# Substitutions in an antibody against a Cellulomonas EIIB protein

A loop tryptophan, next to a cysteine, is the landmark of this site on the PTS transporter subunit EIIB from an unclassified Cellulomonas. The binder is an antibody Fv. All structures and binding changes here are computed, and none has been measured in an experiment.

Target sequence: MTEVDAARVADALLAAVGGVGNIALLTRCWARLRFELVNPDAVDRDAVSAVPEVVLGVHQHGQFQVVLRAGLLETFAALENLLLQPRPAQDRRDEDAPYER

Starting design: VH: EVQLQESGPSLVKPSQTLSLTCSVTGDSLRHLYWSWIRKFPGNKLEYMGYINIHGPTRYHPSLKSRISITRDTSKNQHYLQLSSVTTEDTATYYCANVQGDYWGEGTLVTVSA VL: DIVLTQSPATLSVTPGDSVSLSCRASQSVSDNLHWYQQKSHESPRLLIKYATDLQSGIPSRFSGSGSGTDFTLSINSVETEDFGMYFCQQTDRSPFTFGGGTKLEIK

Predicted structure:
Amino acid sequence: MTEVDAARVADALLAAVGGVGNIALLTRCWARLRFELVNPDAVDRDAVSAVPEVVLGVHQHGQFQVVLRAGLLETFAALENLLLQPRPAQDRRDEDAPYER
Amino acid sequence: EVQLQESGPSLVKPSQTLSLTCSVTGDSLRHLYWSWIRKFPGNKLEYMGYINIHGPTRYHPSLKSRISITRDTSKNQHYLQLSSVTTEDTATYYCANVQGDYWGEGTLVTVSA
Amino acid sequence: DIVLTQSPATLSVTPGDSVSLSCRASQSVSDNLHWYQQKSHESPRLLIKYATDLQSGIPSRFSGSGSGTDFTLSINSVETEDFGMYFCQQTDRSPFTFGGGTKLEIK
Repeated sequence: MTEVDAARVADALLAAVGGVGNIALLTRCWARLRFELVNPDAVDRDAVSAVPEVVLGVHQHGQFQVVLRAGLLETFAALENLLLQPRPAQDRRDEDAPYER
Repeated sequence: EVQLQESGPSLVKPSQTLSLTCSVTGDSLRHLYWSWIRKFPGNKLEYMGYINIHGPTRYHPSLKSRISITRDTSKNQHYLQLSSVTTEDTATYYCANVQGDYWGEGTLVTVSA
Repeated sequence: DIVLTQSPATLSVTPGDSVSLSCRASQSVSDNLHWYQQKSHESPRLLIKYATDLQSGIPSRFSGSGSGTDFTLSINSVETEDFGMYFCQQTDRSPFTFGGGTKLEIK
């Protein structure tokens, strides 16, 4: 899997699992991507299955887990990069400051 | 180089709220998830919970009624509040990233009358 | 909750000995088992992730093996700086849990 393919797969999976705000924790093991989700029911299972690189997606152990044909580590890194991107300022004020609300 | 430092009172009375701050300083490494871990007397470690910088939290089920983890991204700080403490909450408290490669120095909090 | 049982509780060795520390999980944690070292008055230090992945800056005398329920941390030719506590941690499912630790001490 090329870097271009990993970025596309990451974009598709991020959307399919309900976006940045729905991911409480993204981890992995050697075989799987592992999403702890705020709302597990927000997963679009058809969108997940439509990604050619996905072998399966399953809810297990309080996570939504995804097996890829190849490129697990590259896709994980691409997902991490997407999660680290700054959010637009107009969508979020400093919500982390408990004294401003 | 990322550095974490816990701060807050070292002595708390039973029934009060324990409040700690973790201050994060250092390099350009970005961290999505910040956590609190405590070590009881006798070397027992407990993973208390974490906060995702986008808002979501997860807490140990036994603490869920008493714990709050919050953050202030503009100050690079995250906070622990543990209400209704008892002597069983006496421990060394650490902040860390969820990946486990960066830890604060730890702060001993004693809960005593 | 997944219980991690570490054995032995204390392991007394002479520098130069090779040792193995055990961590057994009450249920399968796949490969989501991690090892930490904690010396006196220090914070935990991550040694091994995902059962076998040696972390950057950790000496190659450390290695990890196992999957599922039985895991081992091996130290080939213990050095004096290796004495301290060793903990395993599982992150397969919430709540994340730690083992009770093994103290590695000088004989």

Numbering runs sequentially along each chain. In the starting model, the light chain meets target Cys29, Trp30, Arg34 and His61. The heavy chain covers the target's strand at Ala24 to Leu26 and reaches its helical Leu83 and Leu84. Each step modifies the running best.

## Step 1: light-chain F96L

Q: What does F96L in CDR-L3 do?

A: It is expected to reduce affinity. Light-chain Phe96 rests against target Leu25, whereas leucine makes no lasting contact, probably because it lacks the ring's reach. The starting design stays.

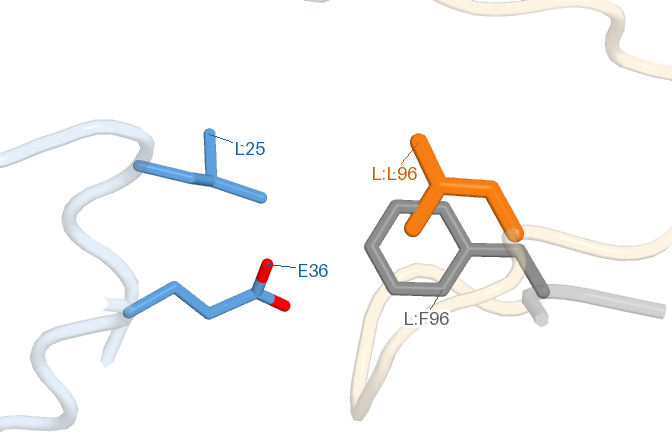
Light-chain F96L near target Leu25 and Glu36, with the old side chain gray, the new one orange and target residues blue. In every panel, a dashed line is a polar contact in that particular model; some don't hold up in repeat predictions, and the text doesn't count them.

## Step 2: heavy-chain Y50F

Q: How does Y50F in CDR-H2 fare?

A: The variant is predicted to bind more tightly and becomes the running best. Heavy-chain Tyr50 touches target Ala24 and Leu25 and hydrogen-bonds to Glu36. Phenylalanine keeps only Leu25, and the antibody repositions. Lost contacts do not explain a gain, but the hydroxyl may cost more to bury than its bond repays.

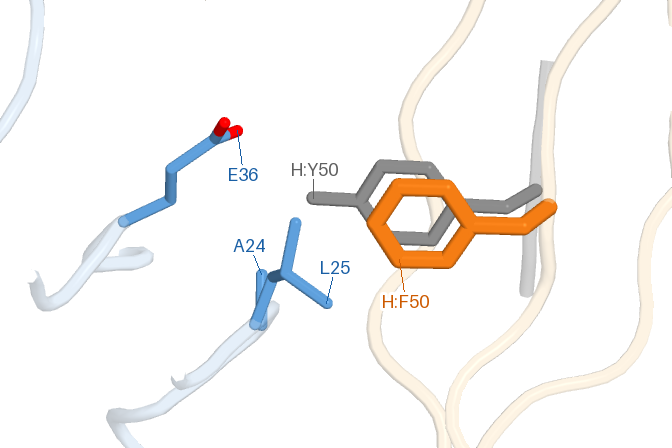
Heavy-chain Y50F beside target Ala24, Leu25 and Glu36.

## Step 3: heavy-chain F50Y and P56G

Q: What follows from pairing F50Y with P56G in CDR-H2?

A: The pair is expected to reduce affinity greatly and is dropped. Heavy-chain Tyr50 keeps target Leu25 and regains the Glu36 bond, while glycine forfeits proline's contacts with target Ala24 and Val38. The binding orientation changes, and heavy-chain Leu32 reaches target Glu80. Tyrosine is already the less favored residue, and glycine may add to the loss by loosening the loop.

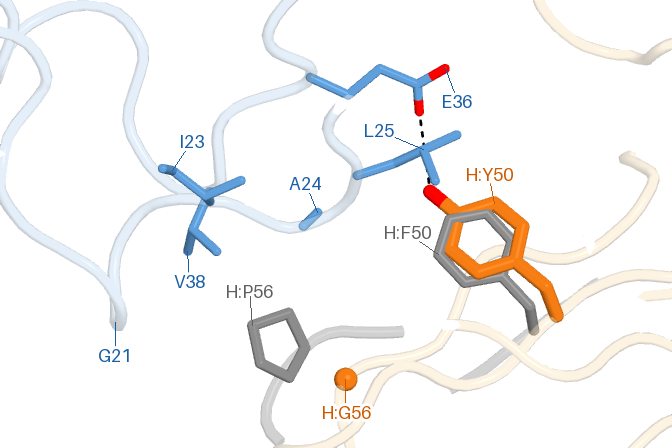
Heavy-chain F50Y and P56G with target Ala24, Leu25, Glu36 and Val38.

## Step 4: light-chain S94N

Q: What is the effect of S94N in CDR-L3?

A: Weaker binding is predicted, so serine stays. Light-chain Ser94 hydrogen-bonds to target Glu36, but asparagine only grazes it, and the antibody settles differently. A short hydroxyl side chain seems to meet this carboxylate better than a longer amide.

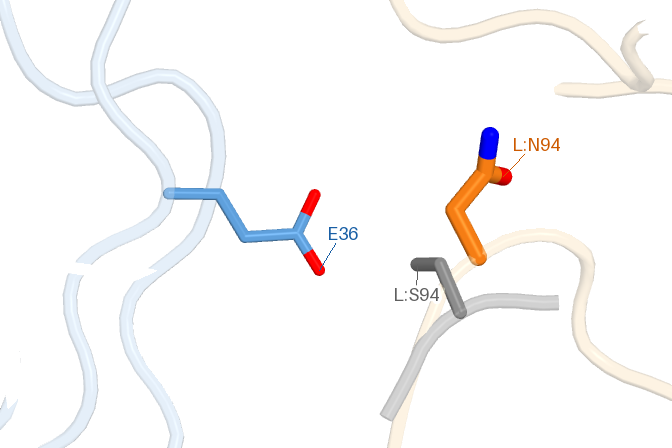
Light-chain S94N next to target Glu36.

## Step 5: heavy-chain F50L and light-chain N32S

Q: What happens with F50L in CDR-H2 plus N32S in CDR-L1?

A: This design is predicted to bind much more tightly, and both substitutions enter the running best. Heavy-chain Leu50 preserves the nonpolar contact with target Leu25. Light-chain Ser32 gives up asparagine's hydrogen bond to the target Arg28 backbone and only skims Arg28 and Cys29. Heavy-chain Leu32 gains contact with target Glu80. Smaller side chains may let the surfaces fit better, though the contacts leave the gain largely unexplained and neither substitution can be credited alone.

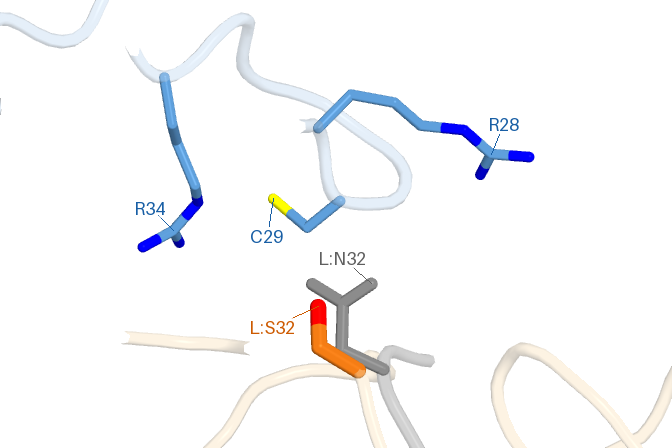
Light-chain N32S near target Arg28, Cys29 and Arg34.

## Step 6: heavy-chain P56I

Q: How does P56I in CDR-H2 compare?

A: Predicted affinity is about the same, and proline remains. Isoleucine keeps the contacts with target Ala24 and Val38 and adds Gly21. Either nonpolar side chain apparently covers this patch adequately.

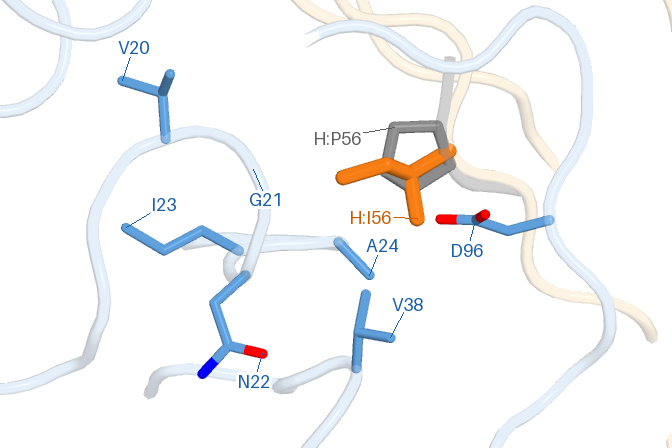
Heavy-chain P56I with target Gly21, Ala24 and Val38.

## Step 7: light-chain R93F

Q: What does R93F in CDR-L3 do?

A: It is expected to reduce affinity sharply and is discarded. Light-chain Arg93 both leans on target His61 and hydrogen-bonds to it. Phenylalanine still touches the histidine but has no polar group in its side chain, so the missing bond is a likely contributor.

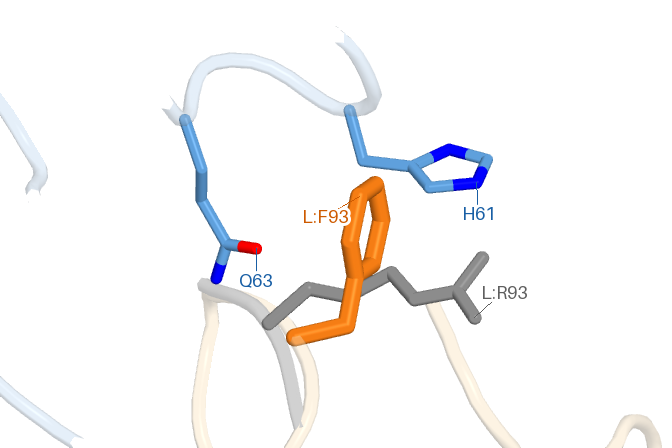
Light-chain R93F beside target His61 and Gln63.

## Step 8: heavy-chain R58D and light-chain F96L

Q: How do R58D in CDR-H2 and F96L in CDR-L3 fare together?

A: Much weaker binding is predicted, and neither is kept. Heavy-chain Arg58 lies against target Ala24 and Glu36, forming a salt bridge with the latter. Aspartate instead puts a negative charge near that glutamate. Light-chain Leu96 again loses target Leu25, although heavy-chain Pro56 picks up target Ile23. Charge repulsion probably compounds the loss seen with F96L alone.

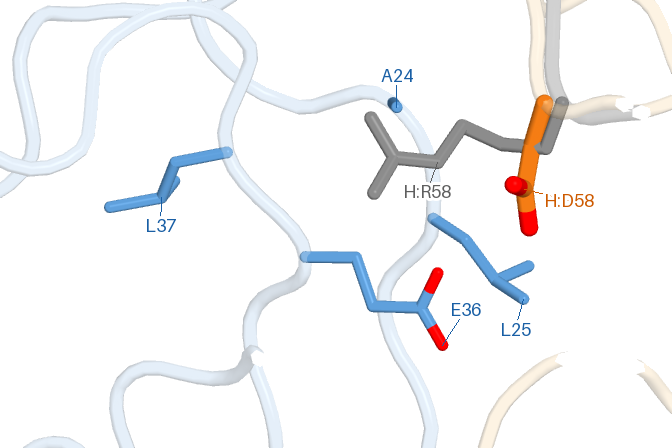
Heavy-chain R58D near target Ala24, Glu36 and Leu37.

## Step 9: heavy-chain G55R and light-chain D31F

Q: What comes of G55R in CDR-H2 with D31F in CDR-L1?

A: The pair is expected to reduce affinity greatly, leaving the running best unchanged. Heavy-chain Gly55 only brushes target Glu95, while light-chain Asp31 contacts target Cys29 and Trp30 and hydrogen-bonds to the Trp30 backbone. The variant cannot be placed reliably, so its contacts are unknown. Arginine might strain the loop, or phenylalanine might disrupt the polar contact.

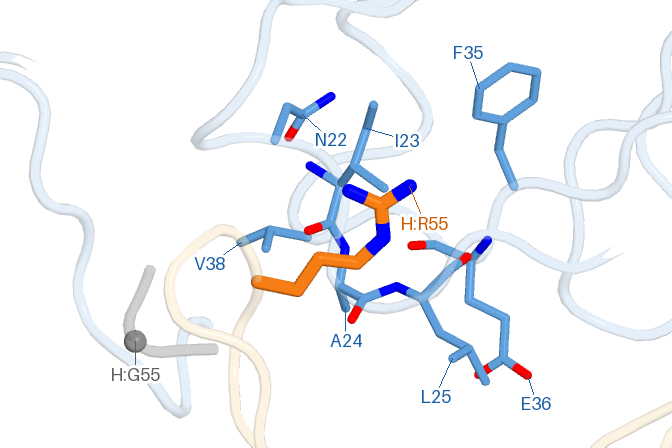
Heavy-chain G55R laid onto the earlier design's pose, near target Asn22, Ile23, Ala24 and Val38.

## Step 10: light-chain R93Y

Q: What is the effect of R93Y in CDR-L3?

A: The variant is predicted to bind more weakly, so arginine stays. Tyrosine retains both the contact and the hydrogen bond with target His61 and adds Gln63, but light-chain Asp31 loses target Cys29. The bond may explain why tyrosine costs less than phenylalanine, while arginine's flexibility or charge may offer something neither ring does.

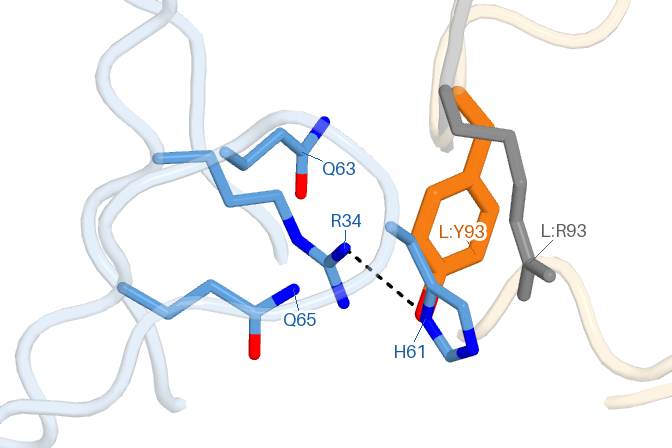
Light-chain R93Y with target Arg34, His61 and Gln63.

## Step 11: heavy-chain Y33D

Q: How does Y33D in CDR-H1 fare?

A: A large fall in affinity is expected, and tyrosine is retained. Heavy-chain Tyr33 covers target Leu25 and hydrogen-bonds to the Leu26 backbone, whereas aspartate scarcely reaches target Ala24 and Leu25. Heavy-chain His54 gains contact with target Leu83, and light-chain Ser30 loses target Cys29. A short, charged side chain seems poorly suited to this nonpolar surface.

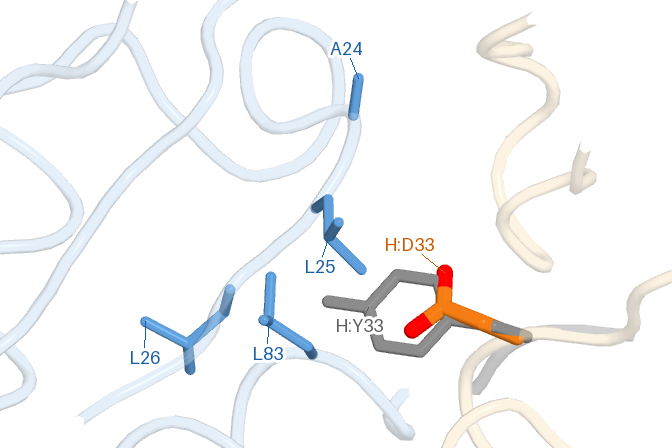
Heavy-chain Y33D near target Ala24, Leu25 and Leu26.

## Step 12: heavy-chain P56L

Q: What does P56L in CDR-H2 do?

A: It leaves predicted affinity essentially unchanged and is not adopted. Leucine adds target Gly21 to proline's Ala24 and Val38 contacts, and the antibody shifts. As with isoleucine, touching more surface brings no evident benefit.

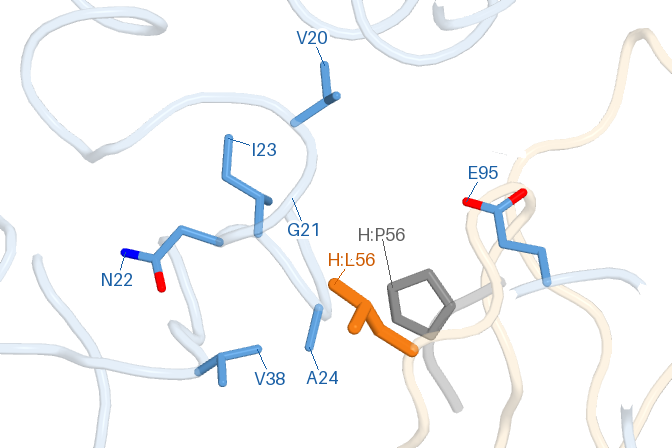
Heavy-chain P56L with target Gly21, Ala24 and Val38.

## Step 13: heavy-chain Q99L

Q: What follows from Q99L in CDR-H3?

A: The variant is predicted to bind about as tightly, and glutamine stays. Heavy-chain Gln99 only skirts target Glu80, and leucine has no persistent partner. This position probably contributes little.

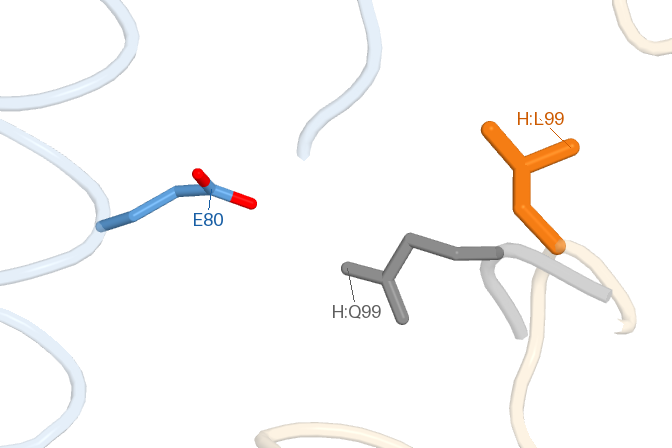
Heavy-chain Q99L near target Glu80.

## Step 14: heavy-chain R30F and Y33V

Q: How do R30F and Y33V, both in CDR-H1, compare with the running best?

A: They are expected to reduce affinity and are set aside. Heavy-chain Phe30 settles against target Leu84 and Pro86, where arginine only grazes Leu84. Heavy-chain Val33 keeps target Leu25 but loses the Leu26 backbone bond, and heavy-chain Leu32 loses target Glu80. Those losses may outweigh the new contacts, though the substitutions are not tested separately.

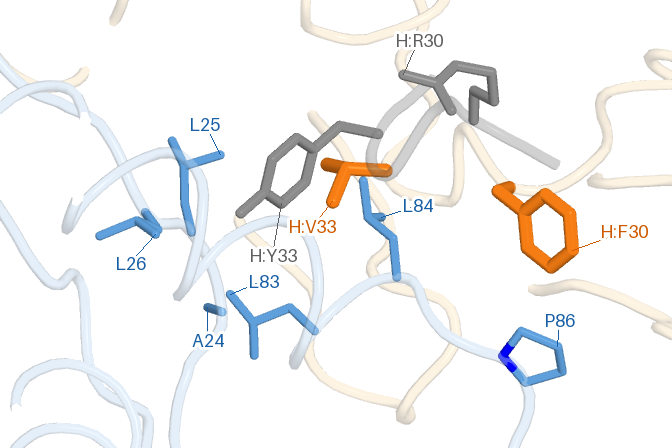
Heavy-chain Y33V and R30F with target Leu25, Leu26, Leu84 and Pro86.

## Step 15: heavy-chain H31W and light-chain S30L

Q: What happens with H31W in CDR-H1 plus S30L in CDR-L1?

A: This design is predicted to bind more weakly and is dropped. Heavy-chain Trp31, like histidine, hardly reaches target Leu84. Light-chain Ser30 touches target Cys29 and hydrogen-bonds to Trp30, whereas leucine only skims target Cys29 and Arg34. The bond from light-chain Arg93 to target His61 also disappears. The lost polar contacts are a plausible cause, but neither substitution is isolated.

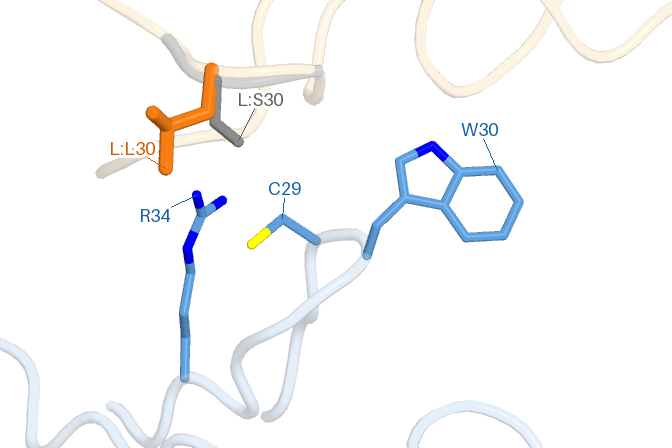
Light-chain S30L beside target Cys29, Trp30 and Arg34.

## Step 16: heavy-chain R58Y

Q: What does R58Y in CDR-H2 do?

A: It is expected to reduce affinity, so arginine remains. Tyrosine loses the target Ala24 contact and the Glu36 salt bridge, only brushing that glutamate. Light-chain Asp31 also loses its bond to the target Trp30 backbone. Together with step 8, this suggests that positive charge matters here.

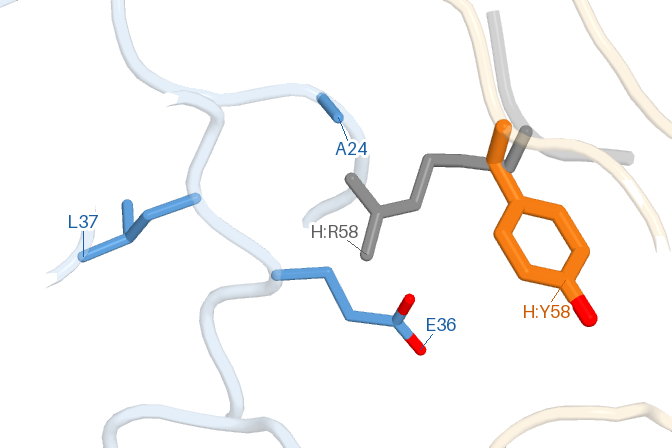
Heavy-chain R58Y near target Ala24, Glu36 and Leu37.

## The final design

The best design comes from step 5, carrying heavy-chain Y50L and light-chain N32S relative to the start. Its interface is modeled with confidence, and it is predicted to bind much more tightly than the starting antibody.

Final sequence: VH: EVQLQESGPSLVKPSQTLSLTCSVTGDSLRHLYWSWIRKFPGNKLEYMGLINIHGPTRYHPSLKSRISITRDTSKNQHYLQLSSVTTEDTATYYCANVQGDYWGEGTLVTVSA VL: DIVLTQSPATLSVTPGDSVSLSCRASQSVSDSLHWYQQKSHESPRLLIKYATDLQSGIPSRFSGSGSGTDFTLSINSVETEDFGMYFCQQTDRSPFTFGGGTKLEIK

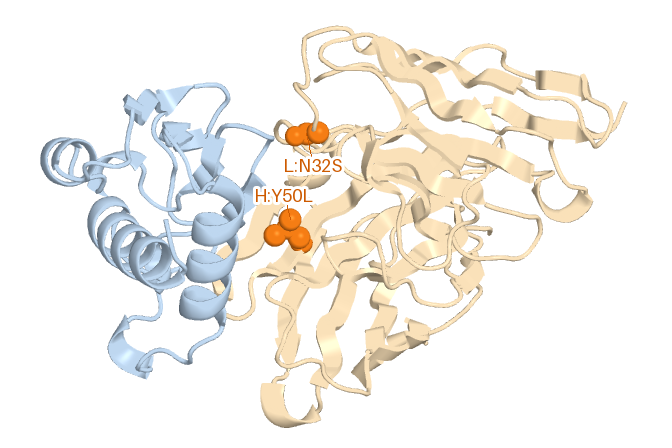
The final complex, with the target pale blue, the binder pale orange and side chains that differ from the start as orange spheres.

## What this target wants

Around target Leu25, the predictions favor nonpolar cover from light-chain Phe96, heavy-chain Leu50 and heavy-chain Tyr33, which also bonds to the neighboring backbone. Proline, isoleucine and leucine serve similarly at heavy-chain 56, over target Ala24 and Val38.

Polar partners are favored nearby: heavy-chain Arg58 and light-chain Ser94 for target Glu36, and light-chain Arg93 for target His61. Light-chain Ser30 and Asp31 bond to target Trp30, although they are only changed in pairs with other positions. Light-chain Ser32 is likewise supported only alongside heavy-chain Leu50.

Other modeled contacts go untested: heavy-chain Asn52 and His54 bond to the target backbone, heavy-chain Leu32 rests on the target helix, and light-chain Asp92 forms a salt bridge with target Arg34.

The predictions argue against negative charge facing target Glu36 or Leu25, shrinking heavy-chain Tyr33 or light-chain Phe96, restoring tyrosine at heavy-chain 50, and trading heavy-chain Arg58 or light-chain Arg93 for an aromatic ring.